# A nanobody against a helical patch of an Actinomadura luciferase domain-containing protein

A proline, its ring exposed on a helix, is the most distinctive residue of this site. It belongs to a luciferase domain-containing protein from Actinomadura, and it sits in a patch of methionine, leucine and valine side chains with charged residues around the edge. The binder was a 112-residue nanobody. The structures and binding effects below all came from a model's predictions, and none was measured.

Target sequence: MGLVSTAYSPLAWRAVEQLRTWPALRLWRADCGSGRALAIAERQIVHLPDAHAAEVFLTWPVIERMGPPLWRAENVRVRPDADWIEIALFGETDLELLISLTSVAIKAHLRVARGARPNALCPRVTWSRATSLEAGLATHA

Starting nanobody: EVQLVESGGGLVQAGGSLRLSCVASGIISRLLFAAWYRQPPGNERDWVATIQSSSTTYADSVKGRFTVSRDNAKNTLYLQMNSLEPEDTATYYCWDLLNMIWGQGTLVTVSS

A model of the two together, with the target as the first chain:
């Protein structure tokens, strides 16, 4: 499942190539050992498990603030940990969304005290629209 | 700096229609991920509708009556409101989720 077959420069790999140039980010060996990742210092904040998905460590305070527009989006799923989201990558605007939400995540993480740990490992997550909001609300209610 | 300006509000009779506009200005605002909210008098802001790329979602209370759309060339978000009811009376706000900014709001009053 690791790296995407690259003949067509899939959206996930274009995202990695763009994001790795950002001063706050560096390439990161995925915490789970699978896929590609980017980190602030030693904290993984973006994970790309395959060609059609990206996971972003937005943190619950950001996810909560974004509200129903994020929670009900069909191409976005809040992971069970309620700190990560998954974005489906099938078009150019999905890539733009990923790039933009990564910037939001960076701002959130630059405020976190050094040494704080992410509370999630990068498990592979089956895309499911029906359950992600309920899991997030239950975890942080 | 990104700014959002709503317009199109006003007084309308129940059953009528209005179209609200939200124009984004500044260096870069594409309204890629944006929403309409409304704040009825004396109440909190409630989510109304979202557009993300070309995908749209709606609160149950407005589904079938309201339509959100975007004109990329004009950098403008629209909310078409049909079959208006007195309960739709509120100040309507545009929200750019990616830049975390709100517009100033436009008042819609629906009379009986």
């Amino acid at each position: 499942m690791g790296l995407v077959s690259t003949a067509y420069s899939p959206l996930a790999w274009r995202a990695v190539e763009q994001l790795r140039t950002w001063p706050a980010l560096r390439l990161w060996r995925a915490d789970c050992g699978s896929g590609r990742a980017l980190a602030i210092a030693e904290r993984q904040i973006v994970h790309l498990p395959d060609a059609h998905a990206a996971e972003v460590f937005l943190t619950w305070p950001v996810i909560e603030r974004m509200g129903p527009p994020l929670w009900r989006a069909e191409n976005v799923r809040v992971r069970p940990d309620a700190d990560w989201i998954e974005i489906a990558l099938f078009g150019e605007t999905d890539l733009e969304l990923l790039i933009s939400l990564t910037s939001v995540a960076i701002k959130a993480h630059l405020r976190v005290a050094r040494g704080a740990r992410p509370n999630a490992l990068c498990p592979r997550v089956t895309w499911s629209r029906a359950t992600s909001l309920e899991a997030g609300l239950a975890t942080h209610a | 700096e990104v700014q959002l300006v709503e317009s199109g509000g006003g007084l309308v009779q129940a059953g009528g229609s209005l179209r609200l506009s939200c124009v984004a200005s500044g260096i870069i605002s594409r309204l890629l991920f944006a929403a309409w909210y409304r704040q009825p008098p004396g109440n909190e802001r409630d989510w109304v509708a979202t557009i993300q790329s070309s995908s749209t979602t709606y609160a149950d209370s407005v589904k079938g009556r309201f339509t959100v759309s975007r004109d990329n060339a004009k950098n403008t978000l629209y909310l078409q409101m049909n079959s208006l009811e007195p309960e739709d009376t509120a100040t309507y706000y545009c929200w750019d989720l990616l830049n975390m900014i709100w517009g100033q709001g436009t008042l819609v009053t629906v009379s009986s």

Numbering runs sequentially along each chain rather than following an antibody scheme. Both chains started with a Leu97, so I specify which one I mean.

In the starting model, the target's Pro69 was surrounded by the nanobody's Phe33 and Ala35 (CDR1), Tyr37 and Trp47 (framework), Thr50 (CDR2) and Leu97 (CDR3). Nearby, the nanobody's Arg30 formed a salt bridge with the target's Glu96. Each mutant was made from the running best and compared with it.

## The residues around the target's Pro69

The first mutant combined A35E and S53R, and its computed binding went down sharply. The model could not place it reliably. Ala35 had rested against the target's Pro69, and Ser53 in CDR2 against Thr93. Burying a carboxylate beside a proline ring is probably costly, though the arginine may have contributed too.

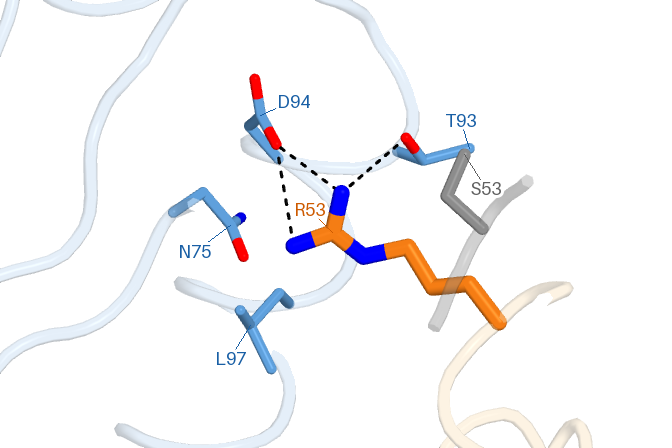
S53R near the target's Asn75, Thr93, Asp94 and Leu97, with the old side chain gray, the new one orange and target residues blue. Here and below, any dashes link polar atoms that lie close in one sampled model; the description keeps to bonds found in a majority of the models.

With T50W and Q52V in CDR2, predicted binding was much weaker. Trp50 kept contact with the target's Pro69 and reached Arg72, while Val52 touched Ala73 and Leu97 but gave up the glutamine's hydrogen bond to Asn75. The nanobody's Ala35 and Tyr37 came off Pro69, and the Arg30 salt bridge broke. The bulky indole may have wedged the surfaces apart.

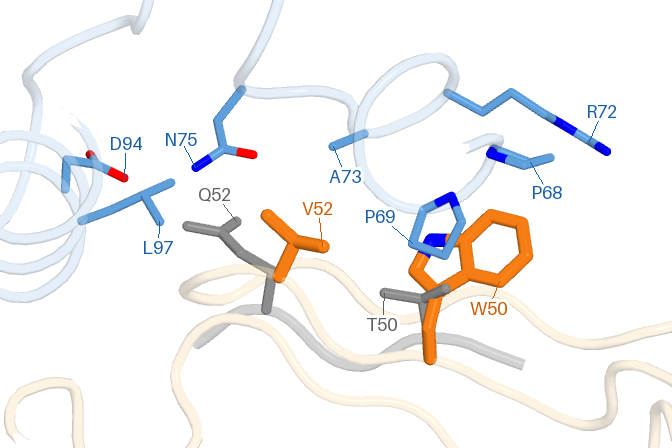
Q52V and T50W with the target's Pro69, Arg72, Ala73, Asn75 and Leu97.

Pairing F33V with T57E was predicted to diminish binding. Phe33 had covered the target's Pro69, Leu70 and Leu97, whereas valine only grazed Pro69 and Leu97. Glu57 in CDR2 gained a salt bridge to the target's Arg72 but also sat near the like-charged Glu74, so its net value was unclear.

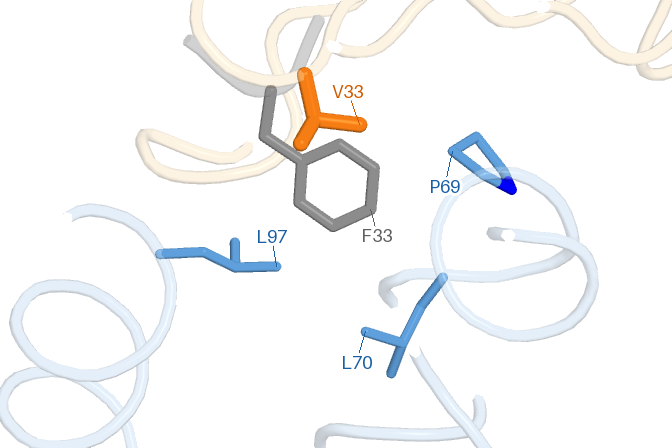
F33V beside the target's Pro69, Leu70 and Leu97.

F33I alone made the nanobody less likely to bind, by the model. Of the phenylalanine's partners, isoleucine kept only the target's Leu97. The nanobody's own Leu97 picked up the target's Leu70, while Gln52 lost its nonpolar contact. Being hydrophobic was apparently not enough at position 33, where a ring spans more surface than a branched chain.

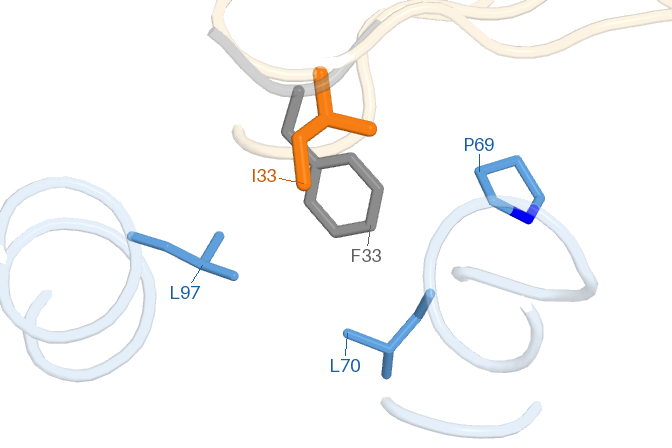
F33I beside the target's Pro69, Leu70 and Leu97.

The next mutant carried R30K, F33Y, L97T and M100V. It was predicted to destabilize the complex severely, and no dependable binding geometry emerged. Besides altering the salt-bridging arginine and adding a hydroxyl to the ring, it shortened the CDR3 residues that had covered the target's Arg65, Met66 and Pro69. The blame could not be apportioned.

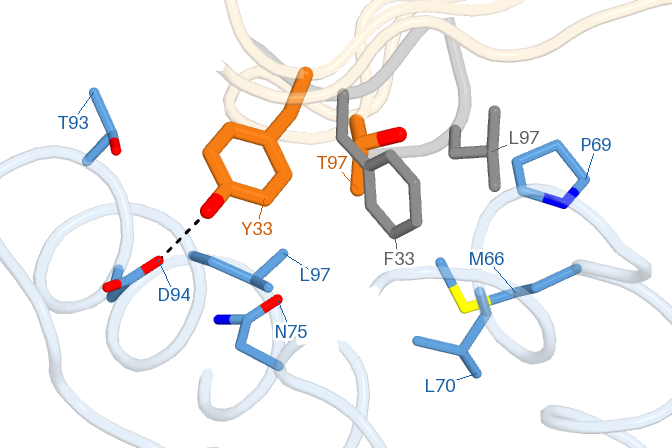
F33Y and L97T with the target's Met66, Pro69, Leu70 and Leu97.

A35L with L97I also sent computed binding far down, leaving the docking uncertain. Both original residues had touched the target's Pro69. Leucine may have been too large for the alanine's space, although the reshaped side chain at position 97 was not tested separately.

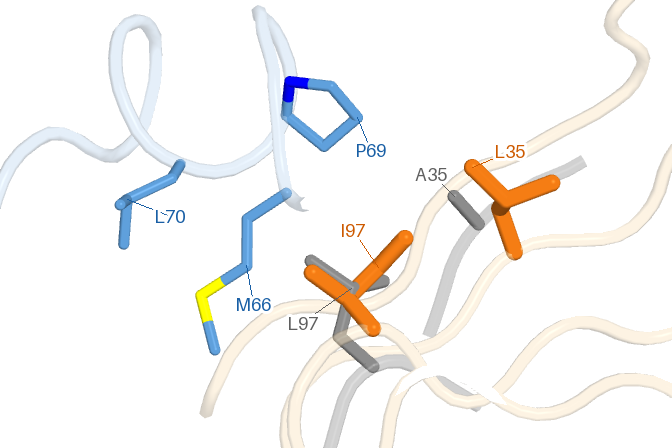
L97I and A35L around the target's Met66, Pro69 and Leu70.

After F33L and Y58V, the nanobody was far less likely to bind, by the model, which found no convincing placement. Tyr58 in CDR2 had only brushed the target's Arg72. Losing the ring at position 33 fitted the earlier pattern, but removing the tyrosine might also have unsettled the nanobody itself. The starting design remained the running best.

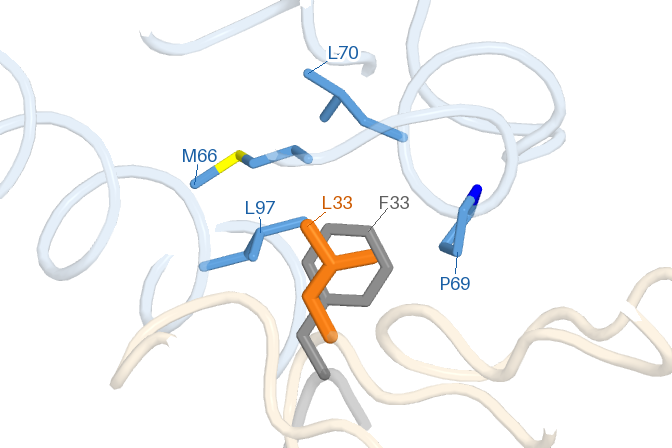
F33L with the target's Met66, Pro69, Leu70 and Leu97.

## CDR2 and the rim of the site

The single substitution Q52L was predicted to boost binding. Glutamine had hydrogen-bonded to the target's Asn75 and leaned on its Leu97, while leucine made only light contact with Pro69, Ala73 and Leu97. The nanobody's Phe33 shifted from Pro69 and Leu70 toward Glu96 and Ser100, and the Arg30 salt bridge disappeared. These contacts did not obviously explain the gain, though leucine may be cheaper to bury here than an amide. This mutant became the running best.

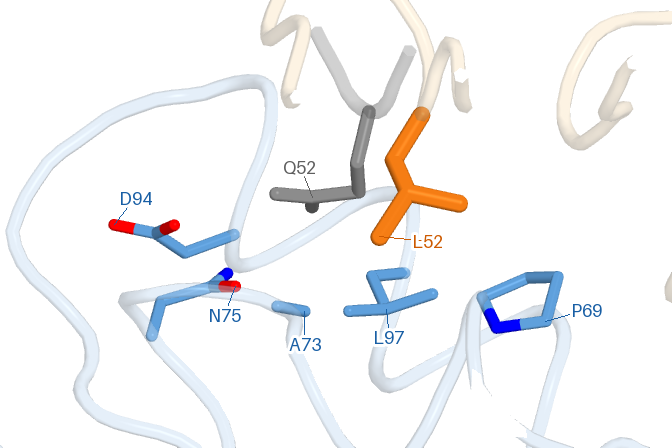
Q52L among the target's Pro69, Ala73, Asn75 and Leu97.

T50Y, on its own, made predicted binding much weaker. Threonine had sat against the target's Pro69, and with tyrosine the model settled on no trustworthy complex. Together with the earlier tryptophan mutant, this suggested that position 50 had little room for an aromatic ring.

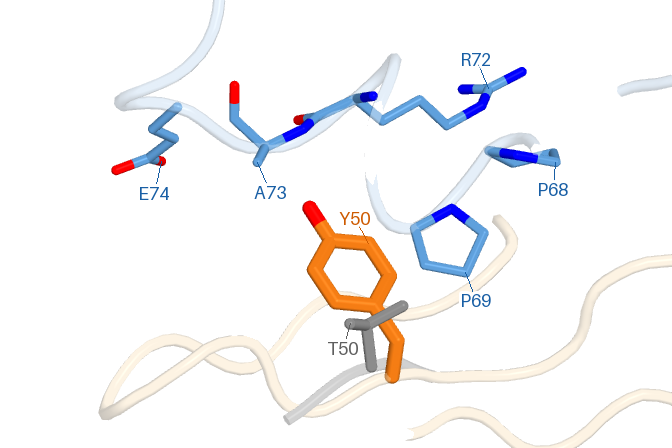
T50Y near the target's Pro68, Pro69, Arg72 and Ala73.

Computed binding fell steeply for the combination of R30N, F33L, S53N and M100R, and its position on the target was unresolved. In the running best, Ser53 had hydrogen-bonded to the target's Glu96, and Met100 had lain along Arg65 and Met66. An arginine there could be repelled by Arg65, but this mutant also lacked the ring at position 33.

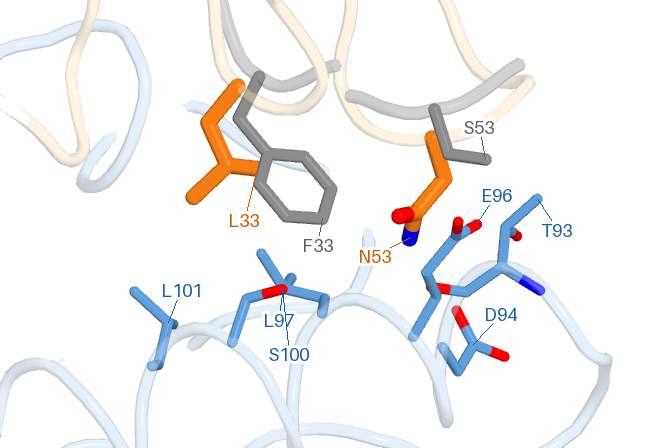
S53N and F33L, laid onto the earlier design's pose, with the target's Thr93, Glu96, Leu97 and Ser100.

A mutant with S29A, L52Q, S53G and M100L was less likely to bind, by the model. Position 29 in CDR1 made no lasting contact either way, and Leu100 kept the methionine's contacts, including a backbone hydrogen bond to the target's Arg65. Gln52 regained Asn75 and Phe33 returned to Pro69 and Leu70, while Gly53 lost the bond to Glu96. The decline was consistent with undoing Q52L, although the glycine could have shared responsibility.

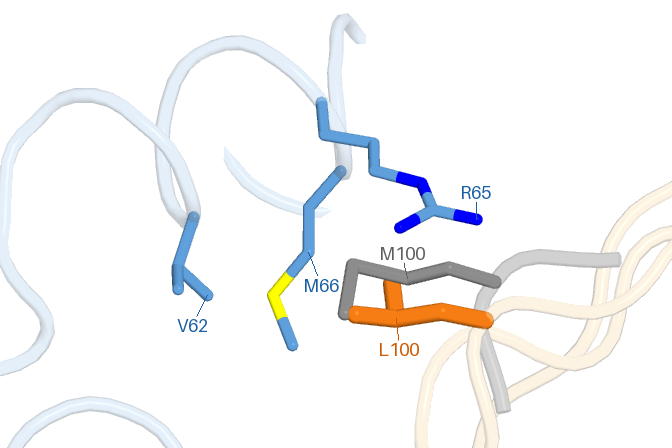
M100L beside the target's Val62, Arg65 and Met66.

Together, T50I, S53E, S54L and L98Y were predicted to diminish binding greatly, and the model gave no reliable arrangement. Glu53 put a negative charge where serine had bonded to the target's Glu96, a plausible source of repulsion. The other substitutions added bulk where the nanobody had met Pro69, Thr93 and Ser100, so crowding was also possible.

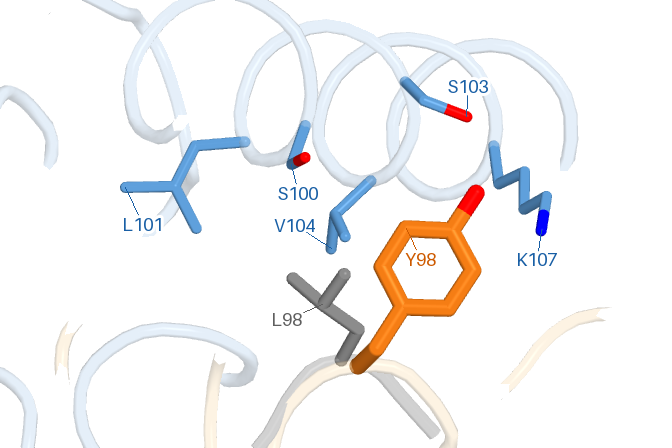
L98Y, laid onto the earlier design's pose, near the target's Ser100, Leu101, Val104 and Lys107.

For L52R, S53L, S54T and L98R, predicted binding was again far weaker, with no credible docked structure. Two leucines became arginines, one by the target's Ala73 and Leu97 and the other in CDR3 by its Ser100. Charge probably suited those largely nonpolar surroundings poorly, but the serine bond to Glu96 was removed as well. The Q52L design stayed the running best.

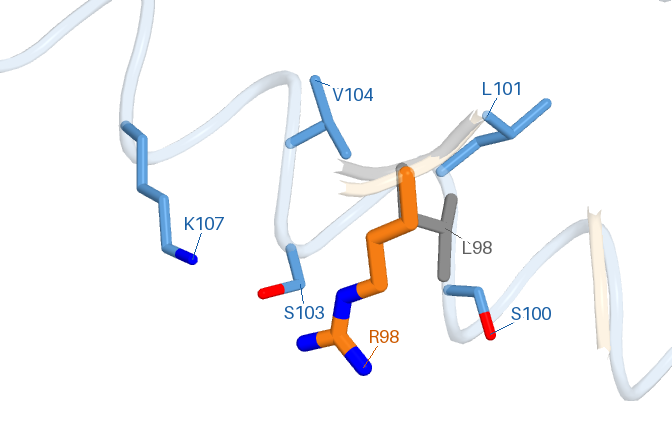
L98R, laid onto the earlier design's pose, near the target's Ser100, Leu101, Val104 and Lys107.

## CDR1 and CDR3 across the helices

F33W and M100F were jointly predicted to stabilize the complex. Where Phe33 had touched the target's Glu96, Leu97 and Ser100, tryptophan spread over Met66, Pro69, Leu70, Val76, Leu97 and Leu101. Phe100 lost the backbone hydrogen bond to Arg65 but stayed against Arg65 and Met66 and reached Val104. The Arg30 salt bridge returned, while Ala35 left Pro69. Broader nonpolar coverage was the likely benefit, and both substitutions entered the running best.

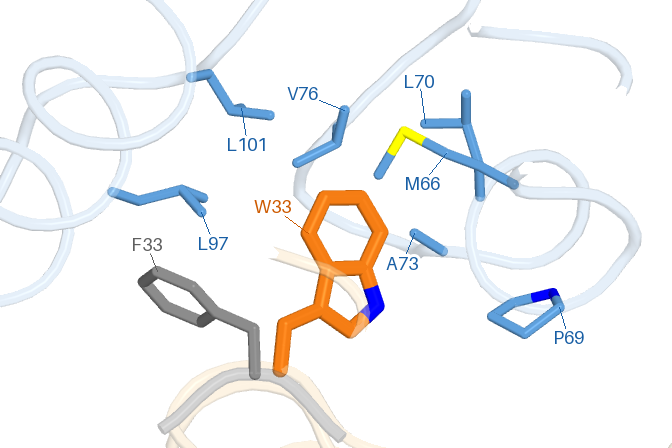
F33W among the target's Met66, Pro69, Leu70, Val76, Leu97 and Leu101.

With L32Q and W33M, computed binding went down. Gln32 traded the leucine's contacts with the target's Glu96 and Leu97 for a hydrogen bond to Ser100. Met33 touched Leu97, Ser100 and Leu101 but no longer reached Met66, Pro69 or Leu70, and the Arg30 salt bridge was lost. The new polar bond apparently could not repay those losses.

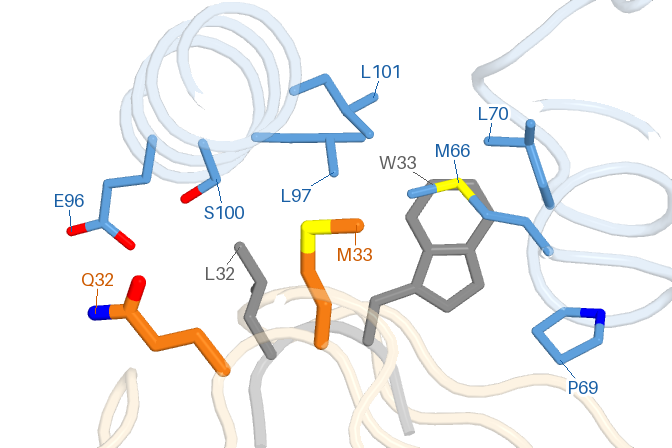
W33M and L32Q with the target's Met66, Pro69, Glu96, Leu97 and Ser100.

Predicted binding was stronger with L32F, A34Q, L97V and N99R. Phe32 added the target's Thr93 to the leucine's partners, Glu96 and Leu97, and Arg30 gained further contact with Glu96. The nanobody's Val97 kept Pro69 but let go of Met66, and Trp33 and Leu98 shed some contacts. Positions 34 and 99 had no persistent target contact before or after. The new ring was a plausible contributor, but nothing isolated it, and all four substitutions were carried forward.

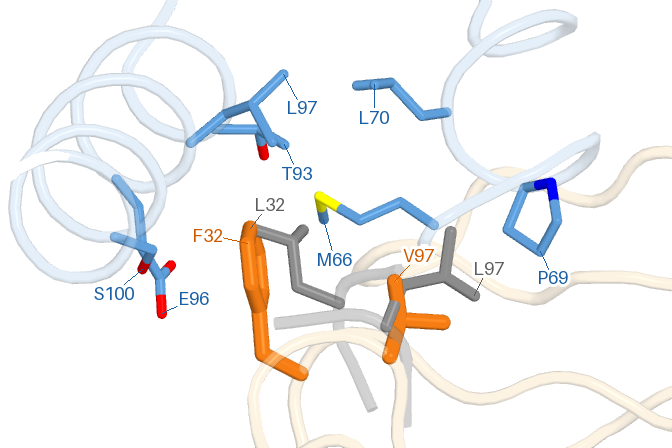
L32F and L97V with the target's Met66, Pro69, Thr93, Glu96 and Leu97.

W33F plus F100L left computed binding essentially unchanged. Phe33 held the target's Pro69, Leu70 and Leu97 but lost Met66 and Leu101, while Leu100 gave up Val104 and restored the backbone bond to Arg65. Elsewhere, Ala35 regained Pro69, Ser53 touched Thr93, and the nanobody's Trp95 hydrogen-bonded to the backbone of Met66. These gains may have offset the smaller side chains. The running best was kept.

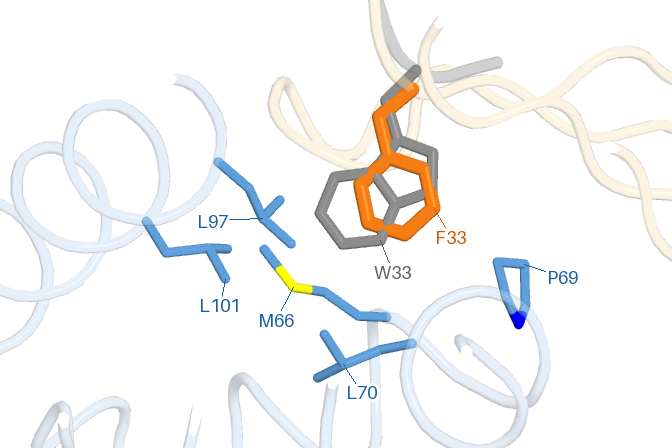
W33F beside the target's Met66, Pro69, Leu70, Leu97 and Leu101.

## What this target wants from a binder

The best design overall carried L32F, F33W, A34Q, Q52L, L97V, N99R and M100F. Its modelled interface was confident, and its predicted binding was much stronger than that of the starting nanobody.

Final nanobody: EVQLVESGGGLVQAGGSLRLSCVASGIISRLFWQAWYRQPPGNERDWVATILSSSTTYADSVKGRFTVSRDNAKNTLYLQMNSLEPEDTATYYCWDVLRFIWGQGTLVTVSS

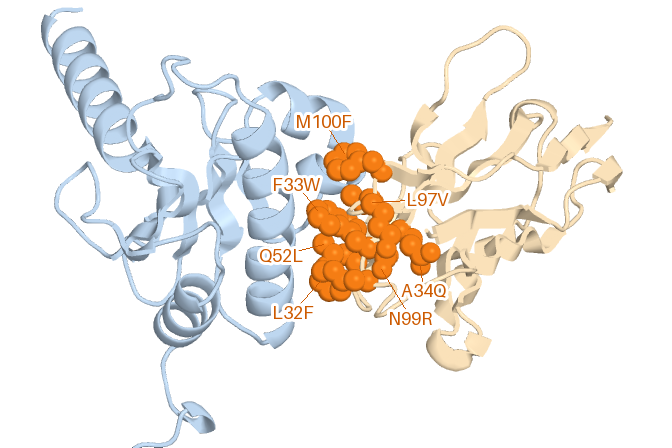
The whole final complex, with the target pale blue, the nanobody pale orange and side chains that differ from the start as orange spheres.

The predictions favor an aromatic residue at nanobody position 33, either tryptophan or phenylalanine, over the target's Pro69, Leu70 and Leu97. Every mutant with a non-aromatic side chain there fared worse. The nanobody's Tyr37, Trp47, Thr50 and Val97 completed the enclosure of Pro69, and positions 35 and 50 appeared to need small residues.

Around that core, the model favors nonpolar side chains: phenylalanine at 32 against the target's Thr93, Glu96 and Leu97, leucine at 52 and 98, and phenylalanine or perhaps leucine at 100 along Arg65 and Met66. Arg30 paired with the target's Glu96 in the best design, although one improvement came without that bridge.

The predictions argue against aromatic bulk at position 50 and, less directly, against charges at 35, 52, 53, 98 or 100 and against trading nonpolar coverage for an isolated hydrogen bond. Those last warnings rest on mutants with several substitutions, so they are less certain than the single-substitution results at 33, 50 and 52.